# Mutating an antibody Fv against the CBM20 domain of laforin

The starting design was a 228-residue antibody Fv, modelled with its binding loops against a tryptophan-rich face of the carbohydrate-binding CBM20 domain of rat laforin. Structures and binding changes alike came from computational prediction, not laboratory measurement.

Target: MLFRFGVVVPPAVAGTRLELLLAGSRPELGRWEPRGAVRLRPAGTAAGAAALALQEPGLWLAEVELAPEEEAADGAEPGRIDTFWYKFLQREPGGELHWEGNGPHHDRCCTYNENNLVDGVYCL

Starting design: VH: QVQLVQSGAEVKKPGASVKVSCKAFGYTFTDFYIHWVRQAPGQGLEWVGWIDPENGDTKYAQKFQGRVTMTRDTSISTAYMELSRLRSDDTAVYYCARDPIHPSTSGLGVWGQGTMVTVSS VL: DIQMTQSPSSVSASVGDRVTIACRASQDIRLYLNWYQQRPGKAPQLLIYAAKRLASGVPSRFSGSGSGTDFTLTINSLQPEDFATYYCQQNSDERYTFGGGTKLEIK

A model of the two together, with the target as the first chain:
Amino acid sequence: MLFRFGVVVPPAVAGTRLELLLAGSRPELGRWEPRGAVRLRPAGTAAGAAALALQEPGLWLAEVELAPEEEAADGAEPGRIDTFWYKFLQREPGGELHWEGNGPHHDRCCTYNENNLVDGVYCL
Amino acid sequence: QVQLVQSGAEVKKPGASVKVSCKAFGYTFTDFYIHWVRQAPGQGLEWVGWIDPENGDTKYAQKFQGRVTMTRDTSISTAYMELSRLRSDDTAVYYCARDPIHPSTSGLGVWGQGTMVTVSS
Amino acid sequence: DIQMTQSPSSVSASVGDRVTIACRASQDIRLYLNWYQQRPGKAPQLLIYAAKRLASGVPSRFSGSGSGTDFTLTINSLQPEDFATYYCQQNSDERYTFGGGTKLEIK
Repeated sequence: MLFRFGVVVPPAVAGTRLELLLAGSRPELGRWEPRGAVRLRPAGTAAGAAALALQEPGLWLAEVELAPEEEAADGAEPGRIDTFWYKFLQREPGGELHWEGNGPHHDRCCTYNENNLVDGVYCL
Repeated sequence: QVQLVQSGAEVKKPGASVKVSCKAFGYTFTDFYIHWVRQAPGQGLEWVGWIDPENGDTKYAQKFQGRVTMTRDTSISTAYMELSRLRSDDTAVYYCARDPIHPSTSGLGVWGQGTMVTVSS
Repeated sequence: DIQMTQSPSSVSASVGDRVTIACRASQDIRLYLNWYQQRPGKAPQLLIYAAKRLASGVPSRFSGSGSGTDFTLTINSLQPEDFATYYCQQNSDERYTFGGGTKLEIK
């Protein structure tokens, strides 16, 4: 199941050589390990996202395929994803990591919601 | 082995201050918040506050604002909680517990053994 | 602050029984509810986080459910070591709050 993750960065940040990364609880997000994190790209360089880049300058995206829950995957229910958590982080050219800050208890949370499904892509 | 080891029991008079220490072992001290939680005899758990050991930022329960100070010394992987203007109803066991900075959803998984603080005249 | 209300305050049960303990938040905390077990004279131990996820090493007879404001801890087939006090706690906010506790006693 394909998920699209987005974050808007200030123009000053968008002009730097910083790497933007996505980490989270899922194996596909590196199980919170930065070396397993997914790299974001500016929306203008992402396939199928040019219209979003025009609407929201400074938008960065990652698209990640998440595997459905295997216990329910005996052919009964396609596309179910249990609740997971994620956060953005940036890596400076020297390798230093900075997690997005909004306090110690605010990882972003994704709970399955069919209303976020647009043309087979979950938009977050 | 990951563990938190607290300082020994304290007996204080009303109006005094107490400073409890919590030394961390077996992990990177600055990767986890340290929370303080107290429990009066026969009573429930009461959250006191947290400290971010990396930068020293704190948050306190409103009830303790102005009487509690949380600090740390990263060179010895130790957190401190100081409670001033002690009253008899501050008599409790004081626990430290750690909370991951990420993921912040995992709860308080590692606890110290507790420090009994007795305030009596 | 977010207030957490537990019920009942105590419950008597026998080994092998099924027990449920309720926890209600004063506002929507989504799934940010944790459960702790405290045996007499010991520090609390994390049982369940994120409403339903078992902490490492916790037996499968423990389960959690709920979201929003209403949460339940269920213990299936009570064992002698399960006689303890249980606390819920929210971590939706920077300021954590605990429920008042539920003491589980042997009948």

Numbering runs sequentially along each chain; binder residues are marked VH or VL, and all others belong to the target. The third VH loop, CDR-H3, lay across W32, W85, K87, W99 and the stretch from P104 to D107, while VH Y33 and VH W50 met P104. The VL loops gathered around W85, with VL K52 and VL R53 forming salt bridges to D82. Each design added one mutation to the best design so far, termed the template.

## VH S104P

VH S104 rested against target P104 and hydrogen-bonded to D107 and the neighbouring backbone. With proline in its place, predicted binding went down, and the template was kept. No reliable pose emerged. Proline has neither a hydroxyl nor a backbone NH, so it probably could not sustain this network.

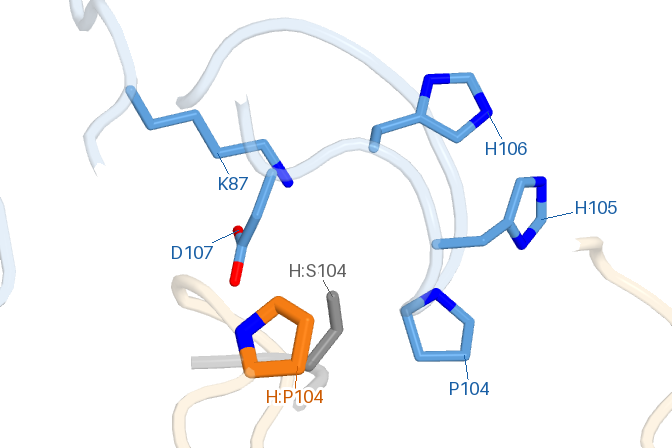
VH S104P, with the old side chain in gray, the new in orange, and target K87, P104, H105, H106 and D107 in blue. Here and below, any dashes link polar atoms that lie close in one sampled model; the text follows the consensus of the predictions, so the two can differ.

## VH P103S

VH P103, also in CDR-H3, lay against W32. The binder bearing serine here was predicted to engage the target more tightly, and it became the template. Serine kept the W32 contact and added a hydrogen bond to D107. The pose shifted, bringing CDR-H1 onto E33, P34 and R35, while VH W50 left P104 and VH S104 lost its backbone bond to D107. The new hydroxyl and a less constrained loop may both have contributed.

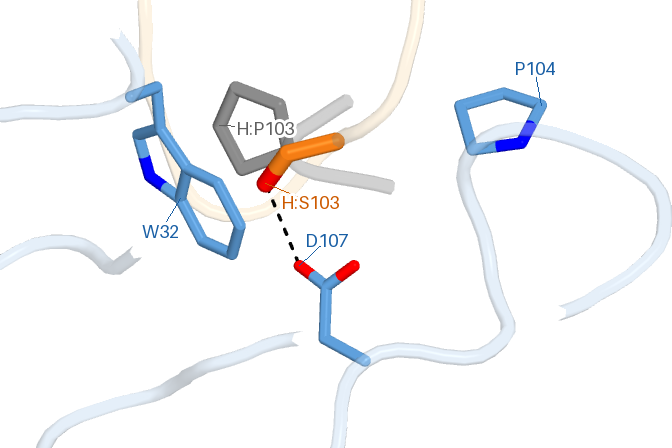
VH P103S with target W32, P104 and D107.

## VL S92Y

VL S92, in CDR-L3, hydrogen-bonded to H105 through its backbone. Modelling of the tyrosine variant indicated impaired binding, and it was dropped. The backbone bond survived, but VH S104 and VL Y32 lost contacts with H105, and VL R53 lost its salt bridge to E69. The bulky ring perhaps disturbed its neighbours more than new contacts with A73, D74 and W85 could offset.

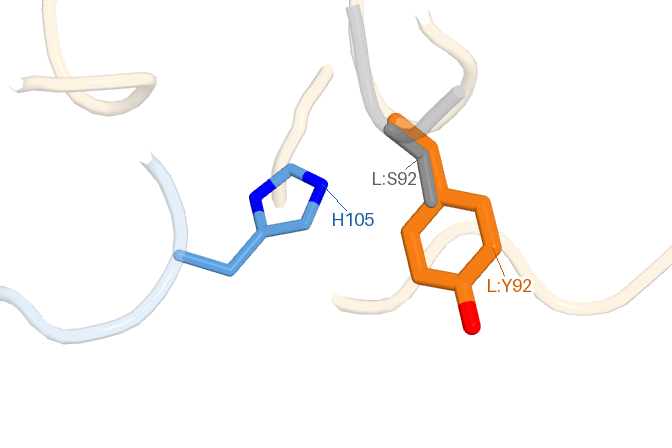
VL S92Y beside target H105.

## VH F32Y

VH F32, in CDR-H1, leaned on E33. When the tyrosine variant was set against the template, its predicted binding was far inferior. It could not be placed with confidence. Since tyrosine adds only a hydroxyl, the site may tolerate extra length or polarity poorly.

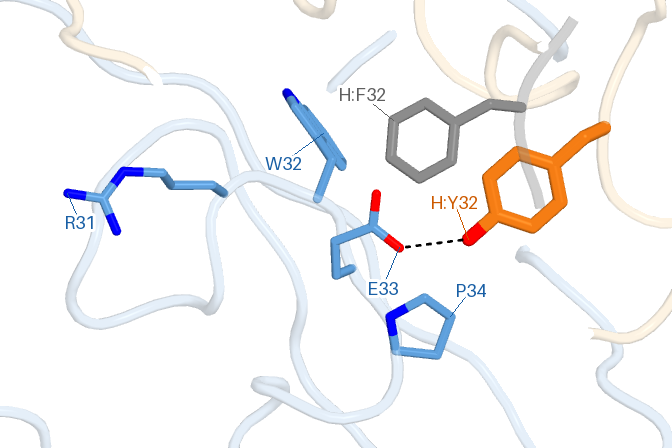
VH F32Y with target R31, W32, E33 and P34.

## VH D31W

The adjacent VH D31 touched P34. Relative to the template, tryptophan here was predicted to disfavor complex formation. The indole reached L97 and W99 as well as P34, but the bond from VH G26 to R35 and some H105 contacts disappeared, and VH E54 approached the like-charged E96. The added packing apparently came at the expense of fit elsewhere.

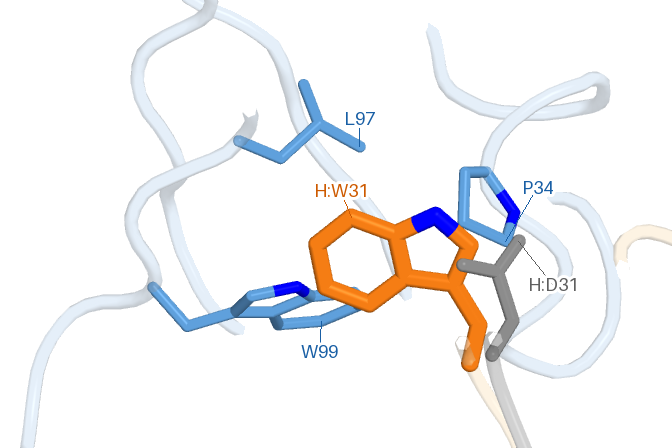
VH D31W with target P34, L97 and W99.

## VH H102M

VH H102, in CDR-H3, lay against W99 and hydrogen-bonded to it, while its backbone bonded to K87. With methionine, predicted binding fell sharply, and no dependable pose remained. A flexible, nonpolar chain presumably could not replace a ring that offered both flat packing and hydrogen bonding.

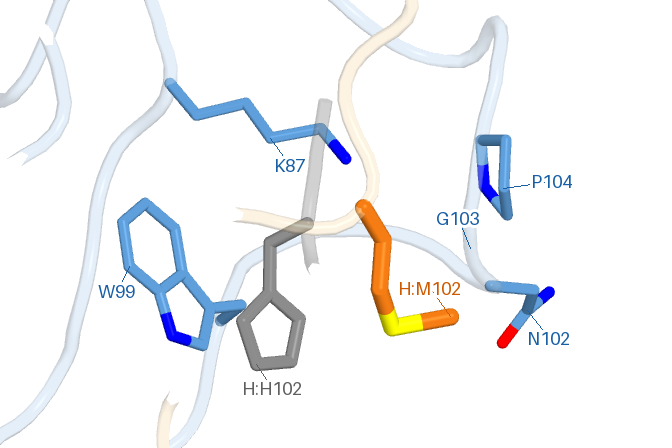
VH H102M with target K87, W99, N102, G103 and P104.

## VH P100V

VH P100, earlier in the same loop, contacted W32. The binder bearing valine was predicted to engage the target far less tightly than the template did. Its placement was uncertain. Valine is similarly hydrophobic, which suggested that proline mattered for its ring shape or its restraint of the backbone.

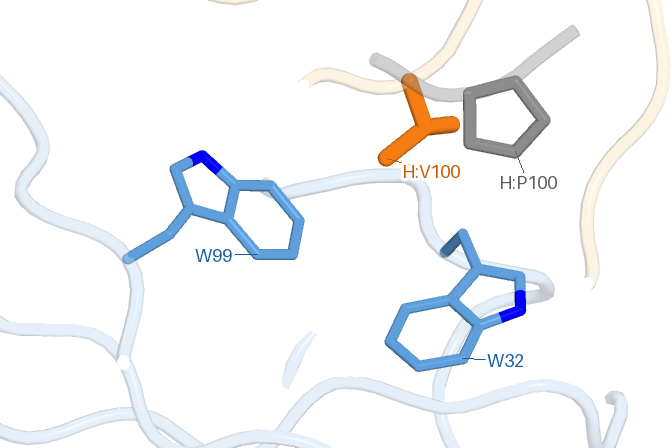
VH P100V with target W32 and W99.

## VL Y49L

The framework residue VL Y49 only grazed S25 and W85. For leucine, the model returned impaired binding. Leucine settled against W85, yet VH S104, VL Y32 and VL N91 each lost contact they had made with H105. Closer local packing again seemed a poor exchange for the hold on that target loop.

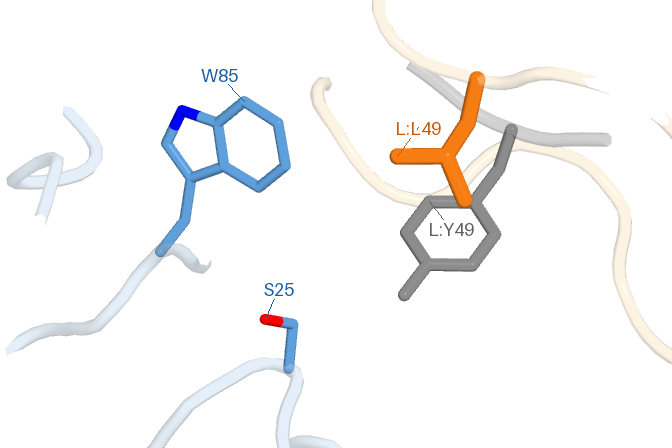
VL Y49L with target S25 and W85.

## VL D93L

VL D93, in CDR-L3, made marginal contact with H105. Compared with the template, the leucine variant was slightly inferior in predicted binding. Leucine found no lasting partner, although VL Y49 gained contact with W85 and VL K52 a salt bridge to D82. The contacts did not explain the small decline.

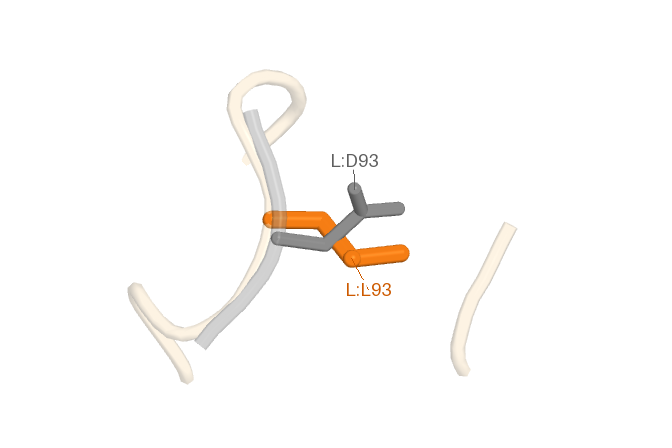
VL D93L, with no target residue near enough to be drawn.

## VH H102P

Proline was next substituted for VH H102, the partner of W99 and K87. The mutation was predicted to disfavor complex formation. The binder moved, setting proline against K87, G103, P104 and D107, while CDR-H1 left E33, P34 and R35 for W99. Losing the histidine's hydrogen bonds probably released the loop into a less favorable arrangement.

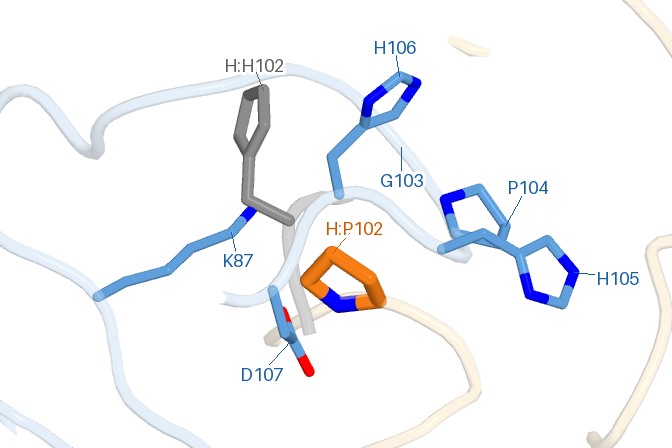
VH H102P, with the old binder laid onto the new pose, near target K87 and G103 through D107.

## VH H102V

Valine was also tried in place of VH H102 and its ring contact with W99. Predicted binding dropped steeply, and no credible pose was found. Methionine, proline and valine all lack a polar aromatic ring, so their shared decline pointed to a specific need for histidine's chemistry.

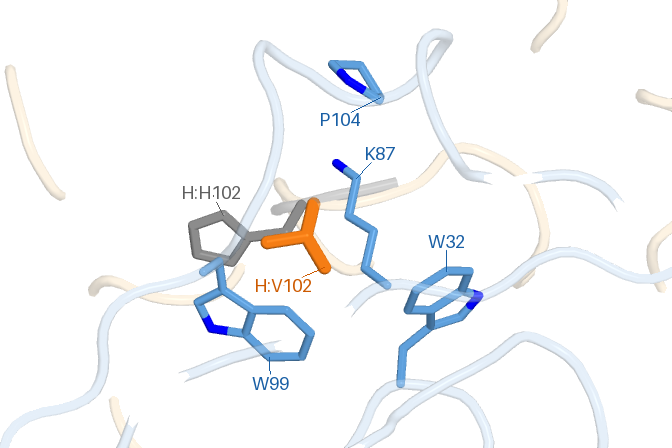
VH H102V with target W32, K87, W99 and P104.

## VH T28D

VH T28, in CDR-H1, had no persistent contact with the target. The binder bearing aspartate was predicted to engage slightly more tightly, and it became the template, now carrying VH P103S and VH T28D. Aspartate made no steady contact in this design either. Attraction to nearby R35 was plausible, but the contacts did not establish it.

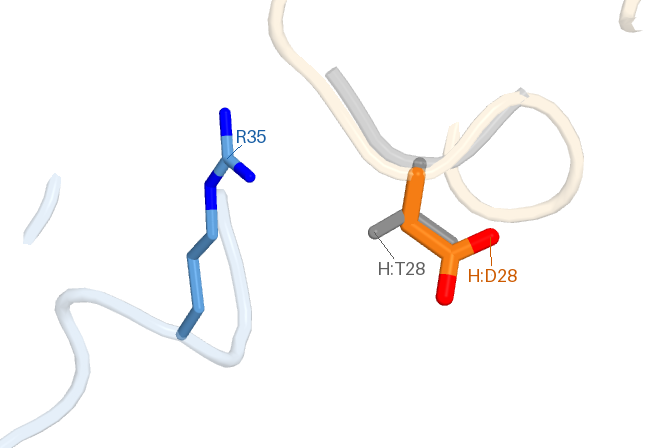
VH T28D near target R35.

## VL L54I

VL L54, in CDR-L2, likewise lacked a regular target partner. Modelling of isoleucine showed essentially unaltered binding, and the template stood. The new residue stayed unengaged; elsewhere, VL K52 gained a salt bridge to D82 and VL Y32 lost its bond to H105. A conservative exchange outside the contact surface probably mattered little.

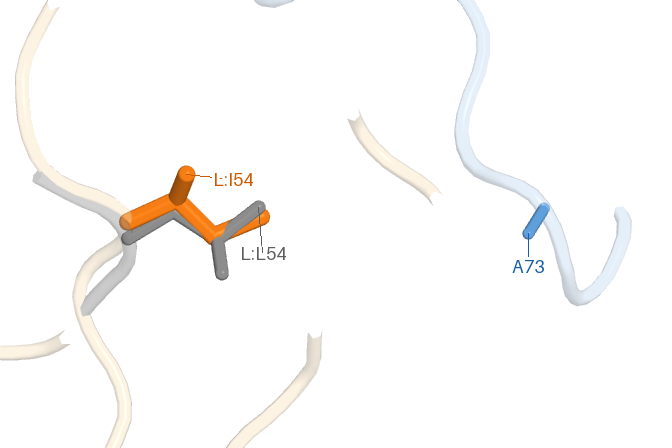
VL L54I near target A73.

## VL S56D

VL S56, also in CDR-L2, brushed R31. Set against the template, the aspartate variant was superior in predicted binding, and it was carried forward. The carboxylate formed a salt bridge with R31, and new hydrogen bonds joined VL Y49 to R31 and VL R30 to the H105 backbone. Complementary charge had likely turned a glancing contact into an anchor.

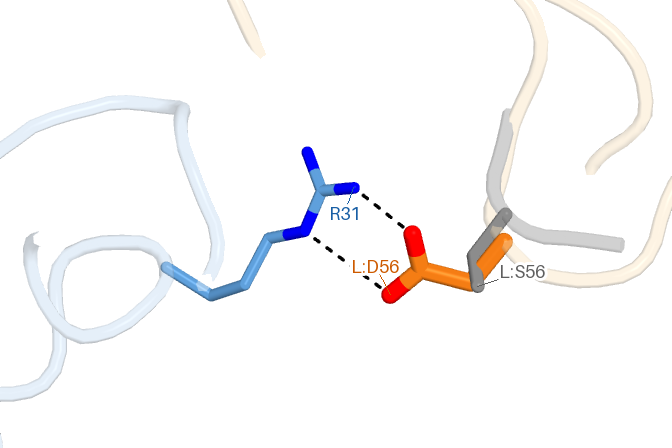
VL S56D beside target R31.

## VH T105V

VH T105, in CDR-H3, touched W85 and hydrogen-bonded to D107. Valine was predicted to leave complex formation about the same, and it was not retained. It contacted both W32 and W85 but gave up the D107 bond, while VL R30 and VL N91 lost bonds to H105. Added nonpolar contact may have balanced the polar losses.

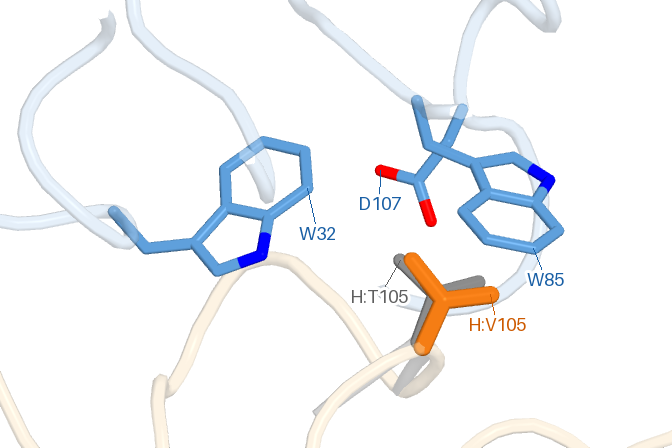
VH T105V with target W32, W85 and D107.

## VH F32K

VH F32, still resting on E33, was changed to lysine. Predicted binding went down markedly, leaving no trustworthy pose, despite the charge opposite to that of E33. Together with the tyrosine result, this suggested that the site suited a plain nonpolar ring better than a side chain with a polar tip.

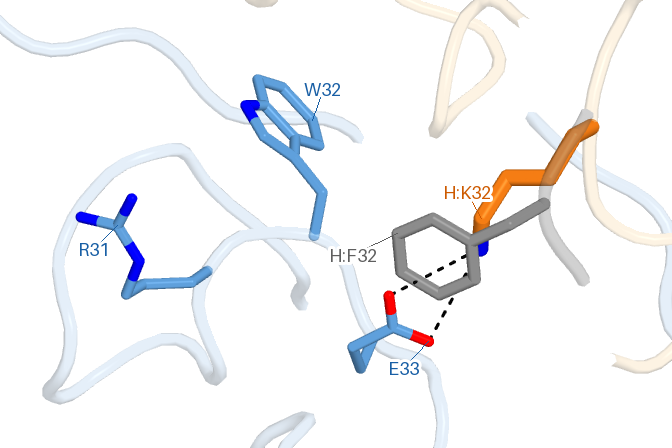
VH F32K with target R31, W32 and E33.

## The design combining VH T28D, VH P103S and VL S56D

The best design overall carried these three mutations: VH: QVQLVQSGAEVKKPGASVKVSCKAFGYDFTDFYIHWVRQAPGQGLEWVGWIDPENGDTKYAQKFQGRVTMTRDTSISTAYMELSRLRSDDTAVYYCARDPIHSSTSGLGVWGQGTMVTVSS VL: DIQMTQSPSSVSASVGDRVTIACRASQDIRLYLNWYQQRPGKAPQLLIYAAKRLADGVPSRFSGSGSGTDFTLTINSLQPEDFATYYCQQNSDERYTFGGGTKLEIK

Its predicted binding was far better than that of the starting design, although the interface was modelled with only moderate confidence. In this complex VH D28 formed a salt bridge with R35, supporting the electrostatic reading of its earlier slight gain.

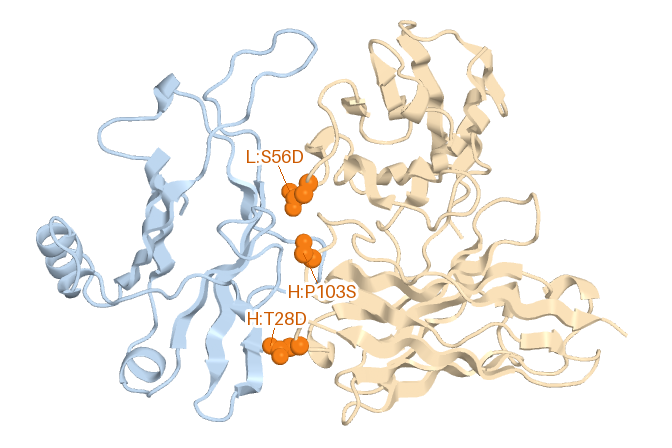
The whole final complex, with the target in pale blue, the binder in pale orange and the mutated side chains as orange spheres.

## What the predictions favored

CDR-H3 carried the centre of the interface. The predictions favored proline at VH 100 against W32, histidine at VH 102 against W99, and small hydrogen-bonding serines at VH 103 and VH 104 facing the stretch from P104 to D107. VH 105 accepted either threonine or valine beside W85. Around this centre, they favored phenylalanine at VH 32 and complementary charges: aspartate at VL 56 for R31 and, more weakly, at VH 28 for R35. VL K52 and VL R53 paired with D82, and VH R98 with E33, though these positions were never varied.

The predictions argued against replacing the rings at VH 32, VH 100 and VH 102, and against proline at VH 103 or VH 104. They also disfavored bulky aromatics at VH 31 and VL 92 and leucine at VL 49, each of which added contacts in one place while giving up part of the hold on target H105.